Designing a minibinder against an archaeal exosome protein

The target is an exosome protein from a Nitrososphaeria archaeon, possibly a single domain of it.

Target sequence: MLIPSLLYVLLDMRVDKMFIQVLCHATEDEDKVMKAVENVVGLDRMSRMRIISQVLKGYYGDPVTMIRFEVLDPETSTQIIREVFSKLSEYEKHDIAENCIERGRHGGRIYIRLDKQAAYNRILRLSDKDPIRIEVSVRGDIDKLIDILNIQGGGDTM

Starting minibinder: MKKPLFTEEERERILEELREVLKRDEFRNGGLVFIKYMGETYVEELSDESLERIADRVIKALLEGASIVEVEIEAPRGKSKVLRYDFEKFERR

The two are predicted to dock like this:
């Protein structure tokens, strides 16, 4: 069953913006790394992002390209995070809720780190090792947003 | 052959500083480490596994003649910690 948009503006909470960052090592195909990110965010949404690349060096002096993606609008950011949560396991969503939230006075941030290789194969899985890094800025009640994402995104044990 | 500029004590000091950064709340969610010297920038992920490589890169940079090696550790929240390793500082120890 397809769940409709999660825009709960009436609840005084919203995704504000999103940054995505990934490294492309010298031994990796940049097209495959870009495809991994595309599989996370969606082709149409990726075309609406600002993409910034910078070539750095890895441990052995080999080139490492750092690629950053800025999500241009809050609606797109909301759609992406909702879809990401819908594809993560209950354990992984719980792990995010417990360990990956920065809380501030008027909202906070959600940090999601996805396995780059799994994403290339259209599987979303949390990983701390050379991940696709997603940082989501949230205004309002971040705990309520997390609860909603967990219910709509993958609490389908029905 | 000239004397080595660095001892195991210097390497352990660098490792200890990196471990202390890793313990801070702002870096608990990981981060990127940029090691800058002589116009080059090296990048690592901040983790228990990378600390040795970061320390090794600093030592290599100083041995290659860098006057200053800057280690910038970027937290996911935009805050950063900058560690500076000065060649003259090592010589005066």
């Amino acid at each position: 069953m397809l769940i409709p948009s999660l825009l709960y503006v009436l609840l005084d909470m919203r995704v504000d913006k999103m940054f995505i960052q990934v490294l492309c090592h010298a031994t990796e195909d940049e097209d495959k790394v870009m495809k991994a990110v595309e599989n996370v965010v969606g082709l149409d949404r990726m075309s609406r992002m600002r993409i910034i690349s910078q070539v750095l060096k890895g441990y052995y002096g080999d080139p490492v390209t750092m690629i950053r993606f800025e999500v241009l609008d809050p609606e797109t950011s909301t759609q992406i995070i909702r879809e990401v949560f819908s594809k993560l396991s209950e354990y992984e969503k719980h792990d995010i809720a417990e360990n990956c939230i920065e809380r501030g006075r008027h909202g906070g941030r959600i940090y999601i780190r996805l396995d780059k290789q799994a994403a290339y194969n259209r599987i979303l899985r949390l990983s701390d090792k050379d991940p696709i890094r997603i940082e989501v800025s949230v205004r309002g009640d971040i705990d309520k947003l997390i609860d909603i994402l967990n219910i709509q995104g993958g609490g389908d044990t029905m | 052959m000239k004397k080595p500029l660095f001892t195991e004590e210097e390497r352990e000091r660098i490792l200890e500083e990196l471990r202390e950064v890793l313990k801070r709340d702002e870096f608990r969610n990981g981060g990127l480490v940029f090691i800058k010297y002589m116009g080059e920038t090296y990048v690592e992920e901040l983790s228990d596994e990378s600390l040795e490589r970061i320390a090794d890169r600093v030592i290599k940079a100083l041995l290659e003649g860098a006057s200053i090696v800057e280690v910038e550790i970027e937290a996911p929240r935009g805050k950063s910690k900058v560690l500076r390793y000065d060649f003259e500082k090592f010589e005066r120890r």

All structures and binding outcomes described here are computed rather than measured.

The first trial makes the mutations T41E+R53E in the starting binder, which is the current lead until a variant improves on it. T41, in the binder's second strand, packs against target L56 and shares a backbone hydrogen bond with target K57. R53, in its second helix, rests on target Y59. Taken together, the mutations appear to disfavor binding strongly, and no reliable complex is predicted. Glutamate may be a poor partner for these largely nonpolar contacts, but either change could be responsible.

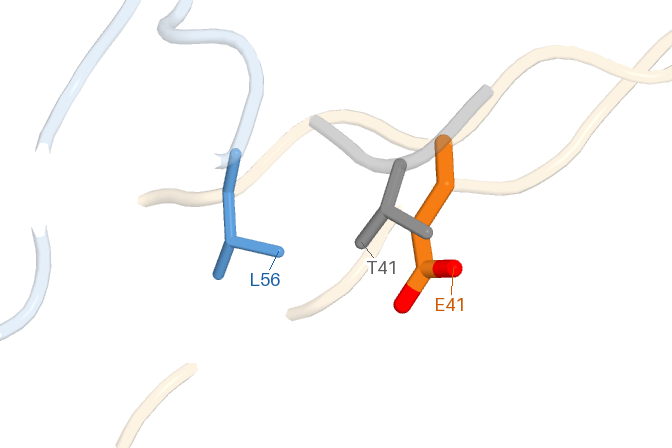
T41E beside target L56, with the old side chain in gray, the new one in orange and target residues in blue. Throughout, dashed lines are the polar contacts of just the one model drawn; the text goes by what most predictions agree on, which may be fewer bonds.

The next trial is R77Q. This loop arginine packs against target E102 and Y111, and its backbone hydrogen bonds to target R109. The predicted effect on binding is neutral, and the mutation is not kept. Glutamine only grazes E102 and Y111, which suggests that arginine's contacts add little in this design.

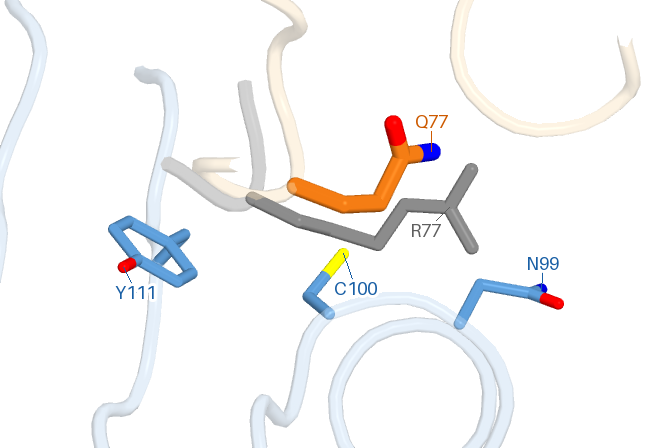
R77Q near target N99, C100 and Y111, with the old binder superimposed on the new pose.

F34W enlarges a residue in the binder's first strand that lies against target L56 and M66. The variant is predicted to be a much weaker binder than the current lead, with no dependable pose. Tryptophan is also aromatic and hydrophobic, so the likely problem is that its larger ring does not fit.

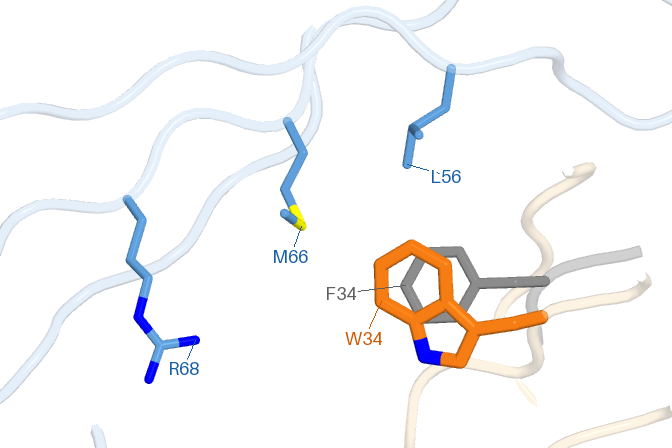
F34W with target L56, M66 and R68.

F34N+E74Q changes the same phenylalanine, along with a third-strand glutamate that just reaches target Q21. Owing to this pair, the modelled complex weakens sharply and has no well-defined arrangement. A small, polar asparagine would cover L56 and M66 poorly, although its effect cannot be separated from that of E74Q.

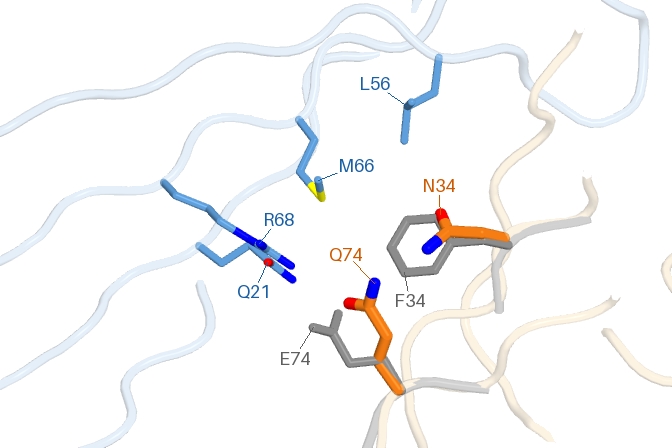
F34N+E74Q with target Q21, L56, M66 and R68, the variant superimposed on the earlier design's pose.

L32M alters a first-strand leucine in light contact with target Q21, L23, M66 and R133. Taken on its own, it appears binding-neutral in the prediction and is set aside. Methionine packs against L23, and contacts form elsewhere, including a salt bridge from binder R77 to target D95. One flexible, medium-sized hydrophobic residue seems to serve about as well as another.

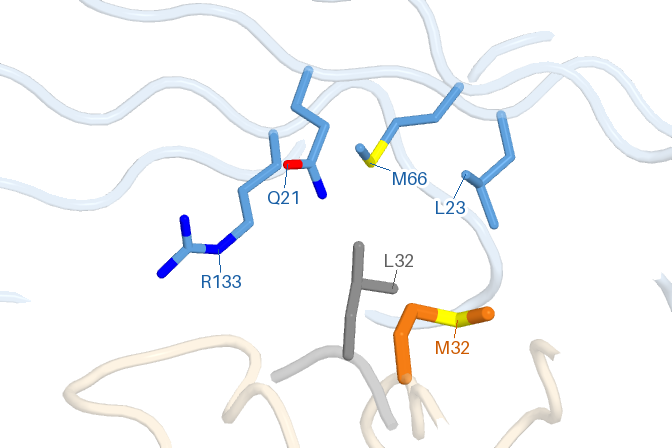
L32M with target Q21, L23, M66 and R133.

E74Q+F90G pairs the change near target Q21 with removal of a loop phenylalanine that has no lasting target contact. The predicted effect on binding is an improvement, and this variant becomes the current lead. Q74 hydrogen bonds to Q21 and packs against target R133, while G90 stays out of contact. The backbone of binder A75 also bonds to R133, binder R77 meets target C100, and binder K79 forms a salt bridge with target E102. A better-seated strand and loop could explain the gain, though neither mutation is tested alone.

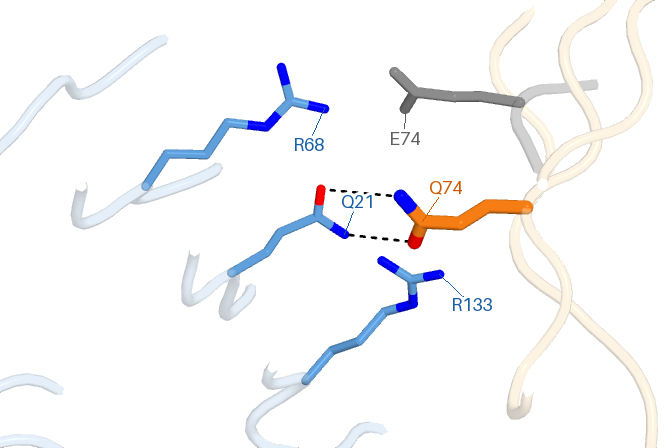
E74Q with target Q21, R68 and R133.

R57M replaces a second-helix arginine that only brushes target Y59 in the current lead. The variant is expected to bind more weakly and is dropped. Methionine does pack against Y59, so the contacts do not explain the loss. Arginine's charge or hydrogen-bonding ability may matter more than the added packing.

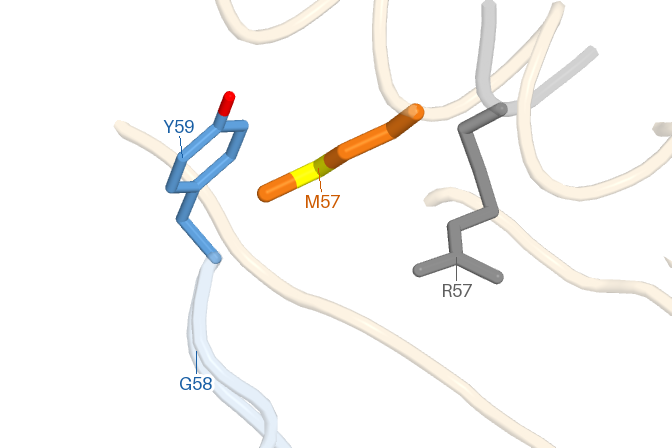
R57M with target G58 and Y59.

G31A adds a methyl group at a loop position with no persistent target contact. Owing to this mutation, the predicted complex strengthens, and the variant is the new current lead. A31 does not engage the target either, but binder P76 now packs against target D128, while binder R77 loses a salt bridge to that residue. Alanine allows fewer backbone conformations than glycine, so it may steady the loop leading into the first strand.

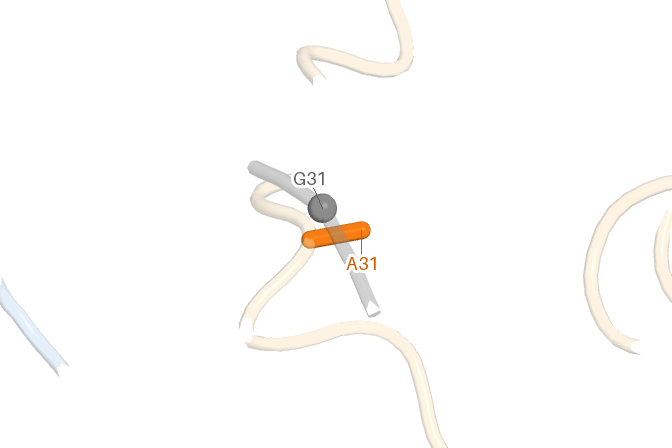
G31A, with no target residue close enough to be drawn.

Y42Q+E44Y changes two second-strand residues, of which Y42 packs against target K57 and E44 against target Y59. Taken together, the mutations appear to disfavor binding in the model and are not kept. Each new side chain retains the same partner, so the contacts offer no clear explanation. Glutamine may cover the lysine's hydrocarbon chain less well than an aromatic ring does, or the new tyrosine may fit poorly.

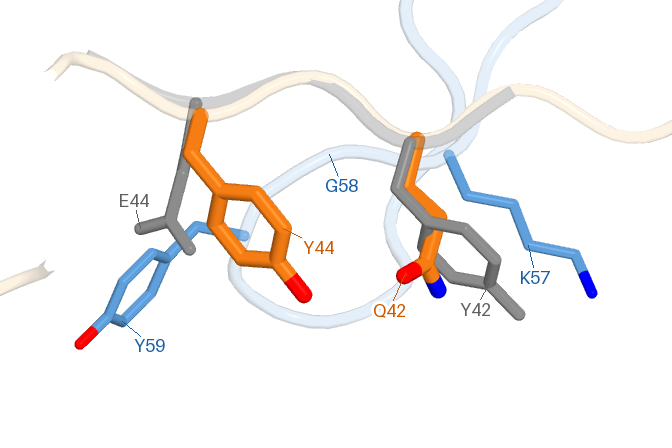
Y42Q+E44Y with target K57, G58 and Y59.

Y42N+Q74E again replaces the tyrosine on target K57, and restores glutamate where Q74 contacts target Q21 and R133. The predicted effect, judged against the current lead, is a large reduction in binding. N42 hardly reaches target K57 and G58, although binder E40 now packs on K57. E74 keeps both of glutamine's contacts and adds a salt bridge to R133. Loss of the ring is thus the more plausible cause, consistent with the previous trial, but it is not isolated.

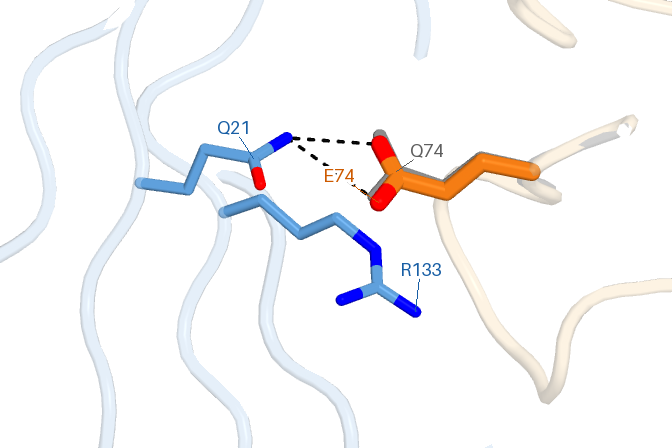
Q74E with target Q21 and R133.

E91R reverses a charge near the binder's C terminus, where the glutamate makes no regular contact with the target. The variant's predicted binding is about the same as that of the current lead, which stays in place. R91 also finds no partner, and binder E44 loses its packing against target Y59. Charge at this position probably matters little.

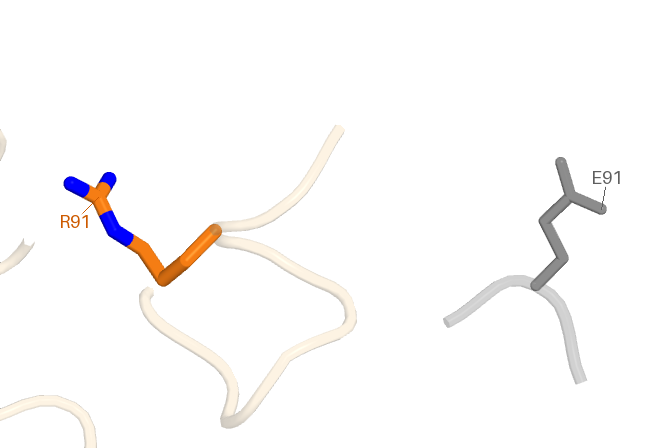
E91R, with the old binder superimposed on the new pose and no target residue near enough to show.

I59E+D86E changes residues in the binder's second helix and fourth strand, neither in sustained contact with the target. Owing to the pair, the computed complex strengthens, and both mutations are carried forward in a new current lead. The glutamates also remain off the interface. Binder E45 now packs against target K129 and bonds to the backbone of target D130, and binder D56 hydrogen bonds to target Y59. Binder E44, P76 and R77 lose packing against target Y59, D128 and R113, respectively. The benefit is presumably indirect, perhaps a small shift in how the binder sits, and cannot be assigned to either mutation.

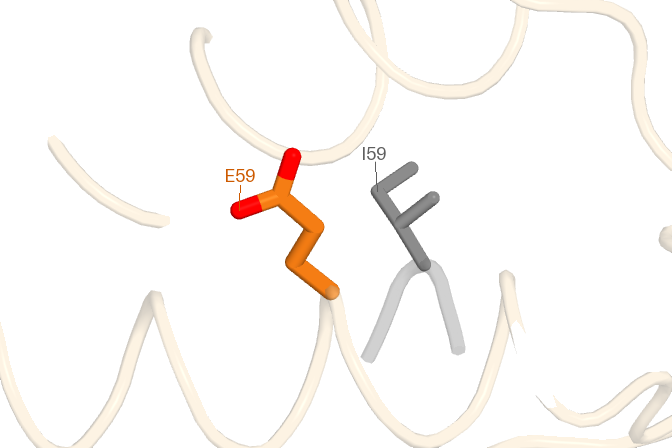
I59E, with no target residue within drawing range.

G78D puts a charged side chain on a loop glycine that lightly touches target Y111 and R133. Taken on its own, it is predicted to disfavor binding strongly and is discarded. D78 forms a salt bridge with target R109, and the backbone of binder G30 bonds to R133. However, binder L32, E45 and Q74 lose contacts with target L23, K129 and Q21, respectively. The loop may need glycine's small size or flexibility, and one new salt bridge evidently does not make up for the disturbance.

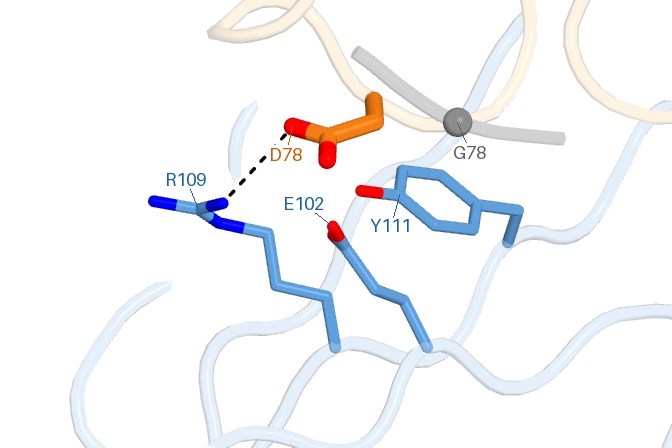
G78D with target E102, R109 and Y111.

R77V replaces the neighboring arginine, which now packs against target N99 and C100 and lies close to the like charge of target R113. The computed effect on binding is a reduction, so the current lead stands. Valine removes the possible repulsion and packs against target C100 and Y111, but binder E45 loses target K129 and D130, and binder D56 loses its packing on target Y59. Since glutamine is tolerated in the starting design, the position may need a long, polar side chain more than a positive charge.

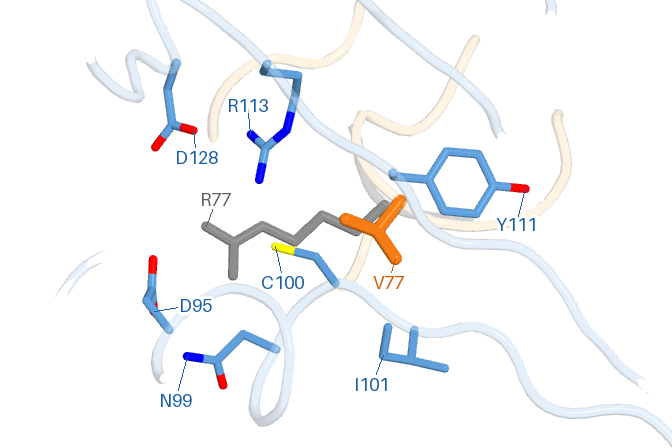
R77V with surrounding target residues, including N99, C100, Y111 and R113.

N29D+F34K introduces two charges. N29, in a loop, packs against target D128 and bonds through its backbone to target R113, while F34 covers target L56 and M66. The variant is predicted to bind far more weakly than the current lead, and no credible pose emerges. Aspartate could be repelled by D128, and lysine would put a charge on a hydrophobic patch. Either might be enough.

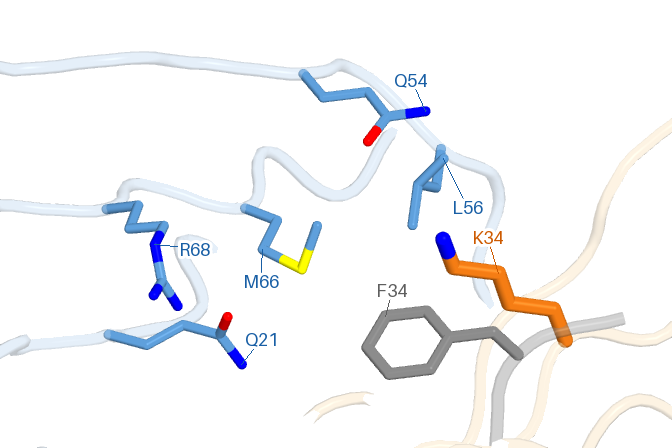
F34K with nearby target residues, including L56, M66 and R68.

L32Y enlarges the first-strand leucine, which packs against target L23 in the current lead. Owing to this mutation, the modelled complex weakens, and the change is not kept. Tyrosine retains L23, reaches target P131 and hydrogen bonds to target D130, and binder R77 gains a salt bridge with target D128. Meanwhile, binder D56 loses its hold on target Y59, and binder P76 loses a backbone hydrogen bond to target R133. The rigid ring may displace the binder in a way that methionine does not.

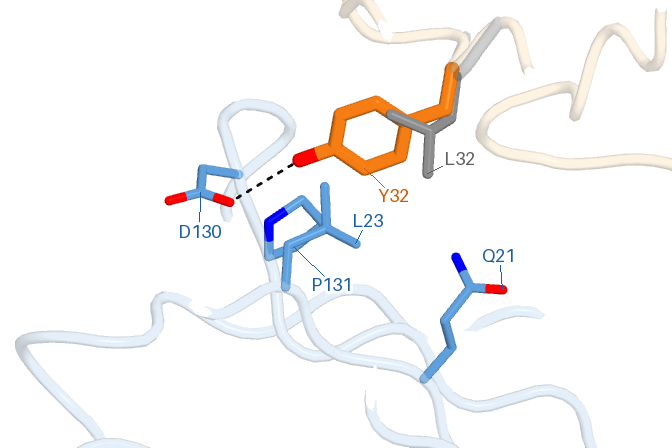
L32Y with target Q21, L23, D130 and P131.

The best design overall carries G31A+I59E+E74Q+D86E+F90G. It is predicted to bind far better than the starting design, with a confidently modelled interface.

Final minibinder: MKKPLFTEEERERILEELREVLKRDEFRNGALVFIKYMGETYVEELSDESLERIADRVEKALLEGASIVEVEIQAPRGKSKVLRYEFEKGERR

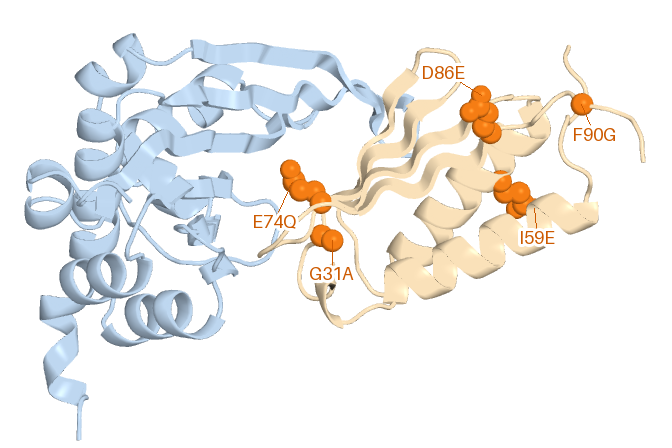
The final complex, with the target in pale blue, the binder in pale orange and the side chains that differ from the start as orange spheres.

The predictions favor a binder whose second strand pairs with the backbone of target K57 through T41 and V43, with E40 supplying a salt bridge and Y42 an aromatic face for the lysine. Target L56, V64 and M66 call for nonpolar cover, provided by binder V43 and F34, and every variant lacking that phenylalanine loses a reliable pose. Binder position 32 suits leucine or methionine against target L23. Around this center, the best design places R53, D56 and R57 at target Y59, N29 at target R113 and D128, E45 at target K129 and D130, and Q74 at target Q21 and R133. The following loop adds backbone bonds to R133 and appears to prefer a long, polar residue at 77 and glycine at 78.

Away from direct contact, the models favor alanine at binder position 31 and the pair E59 and E86. They disfavor larger rings at 32 and 34, methionine at 57, valine at 77 and aspartate at 78. Paired mutations also argue, less conclusively, against charges on the hydrophobic patch and small polar residues at 42. A new contact is predicted to be of little value if it comes at the expense of those already holding the interface together.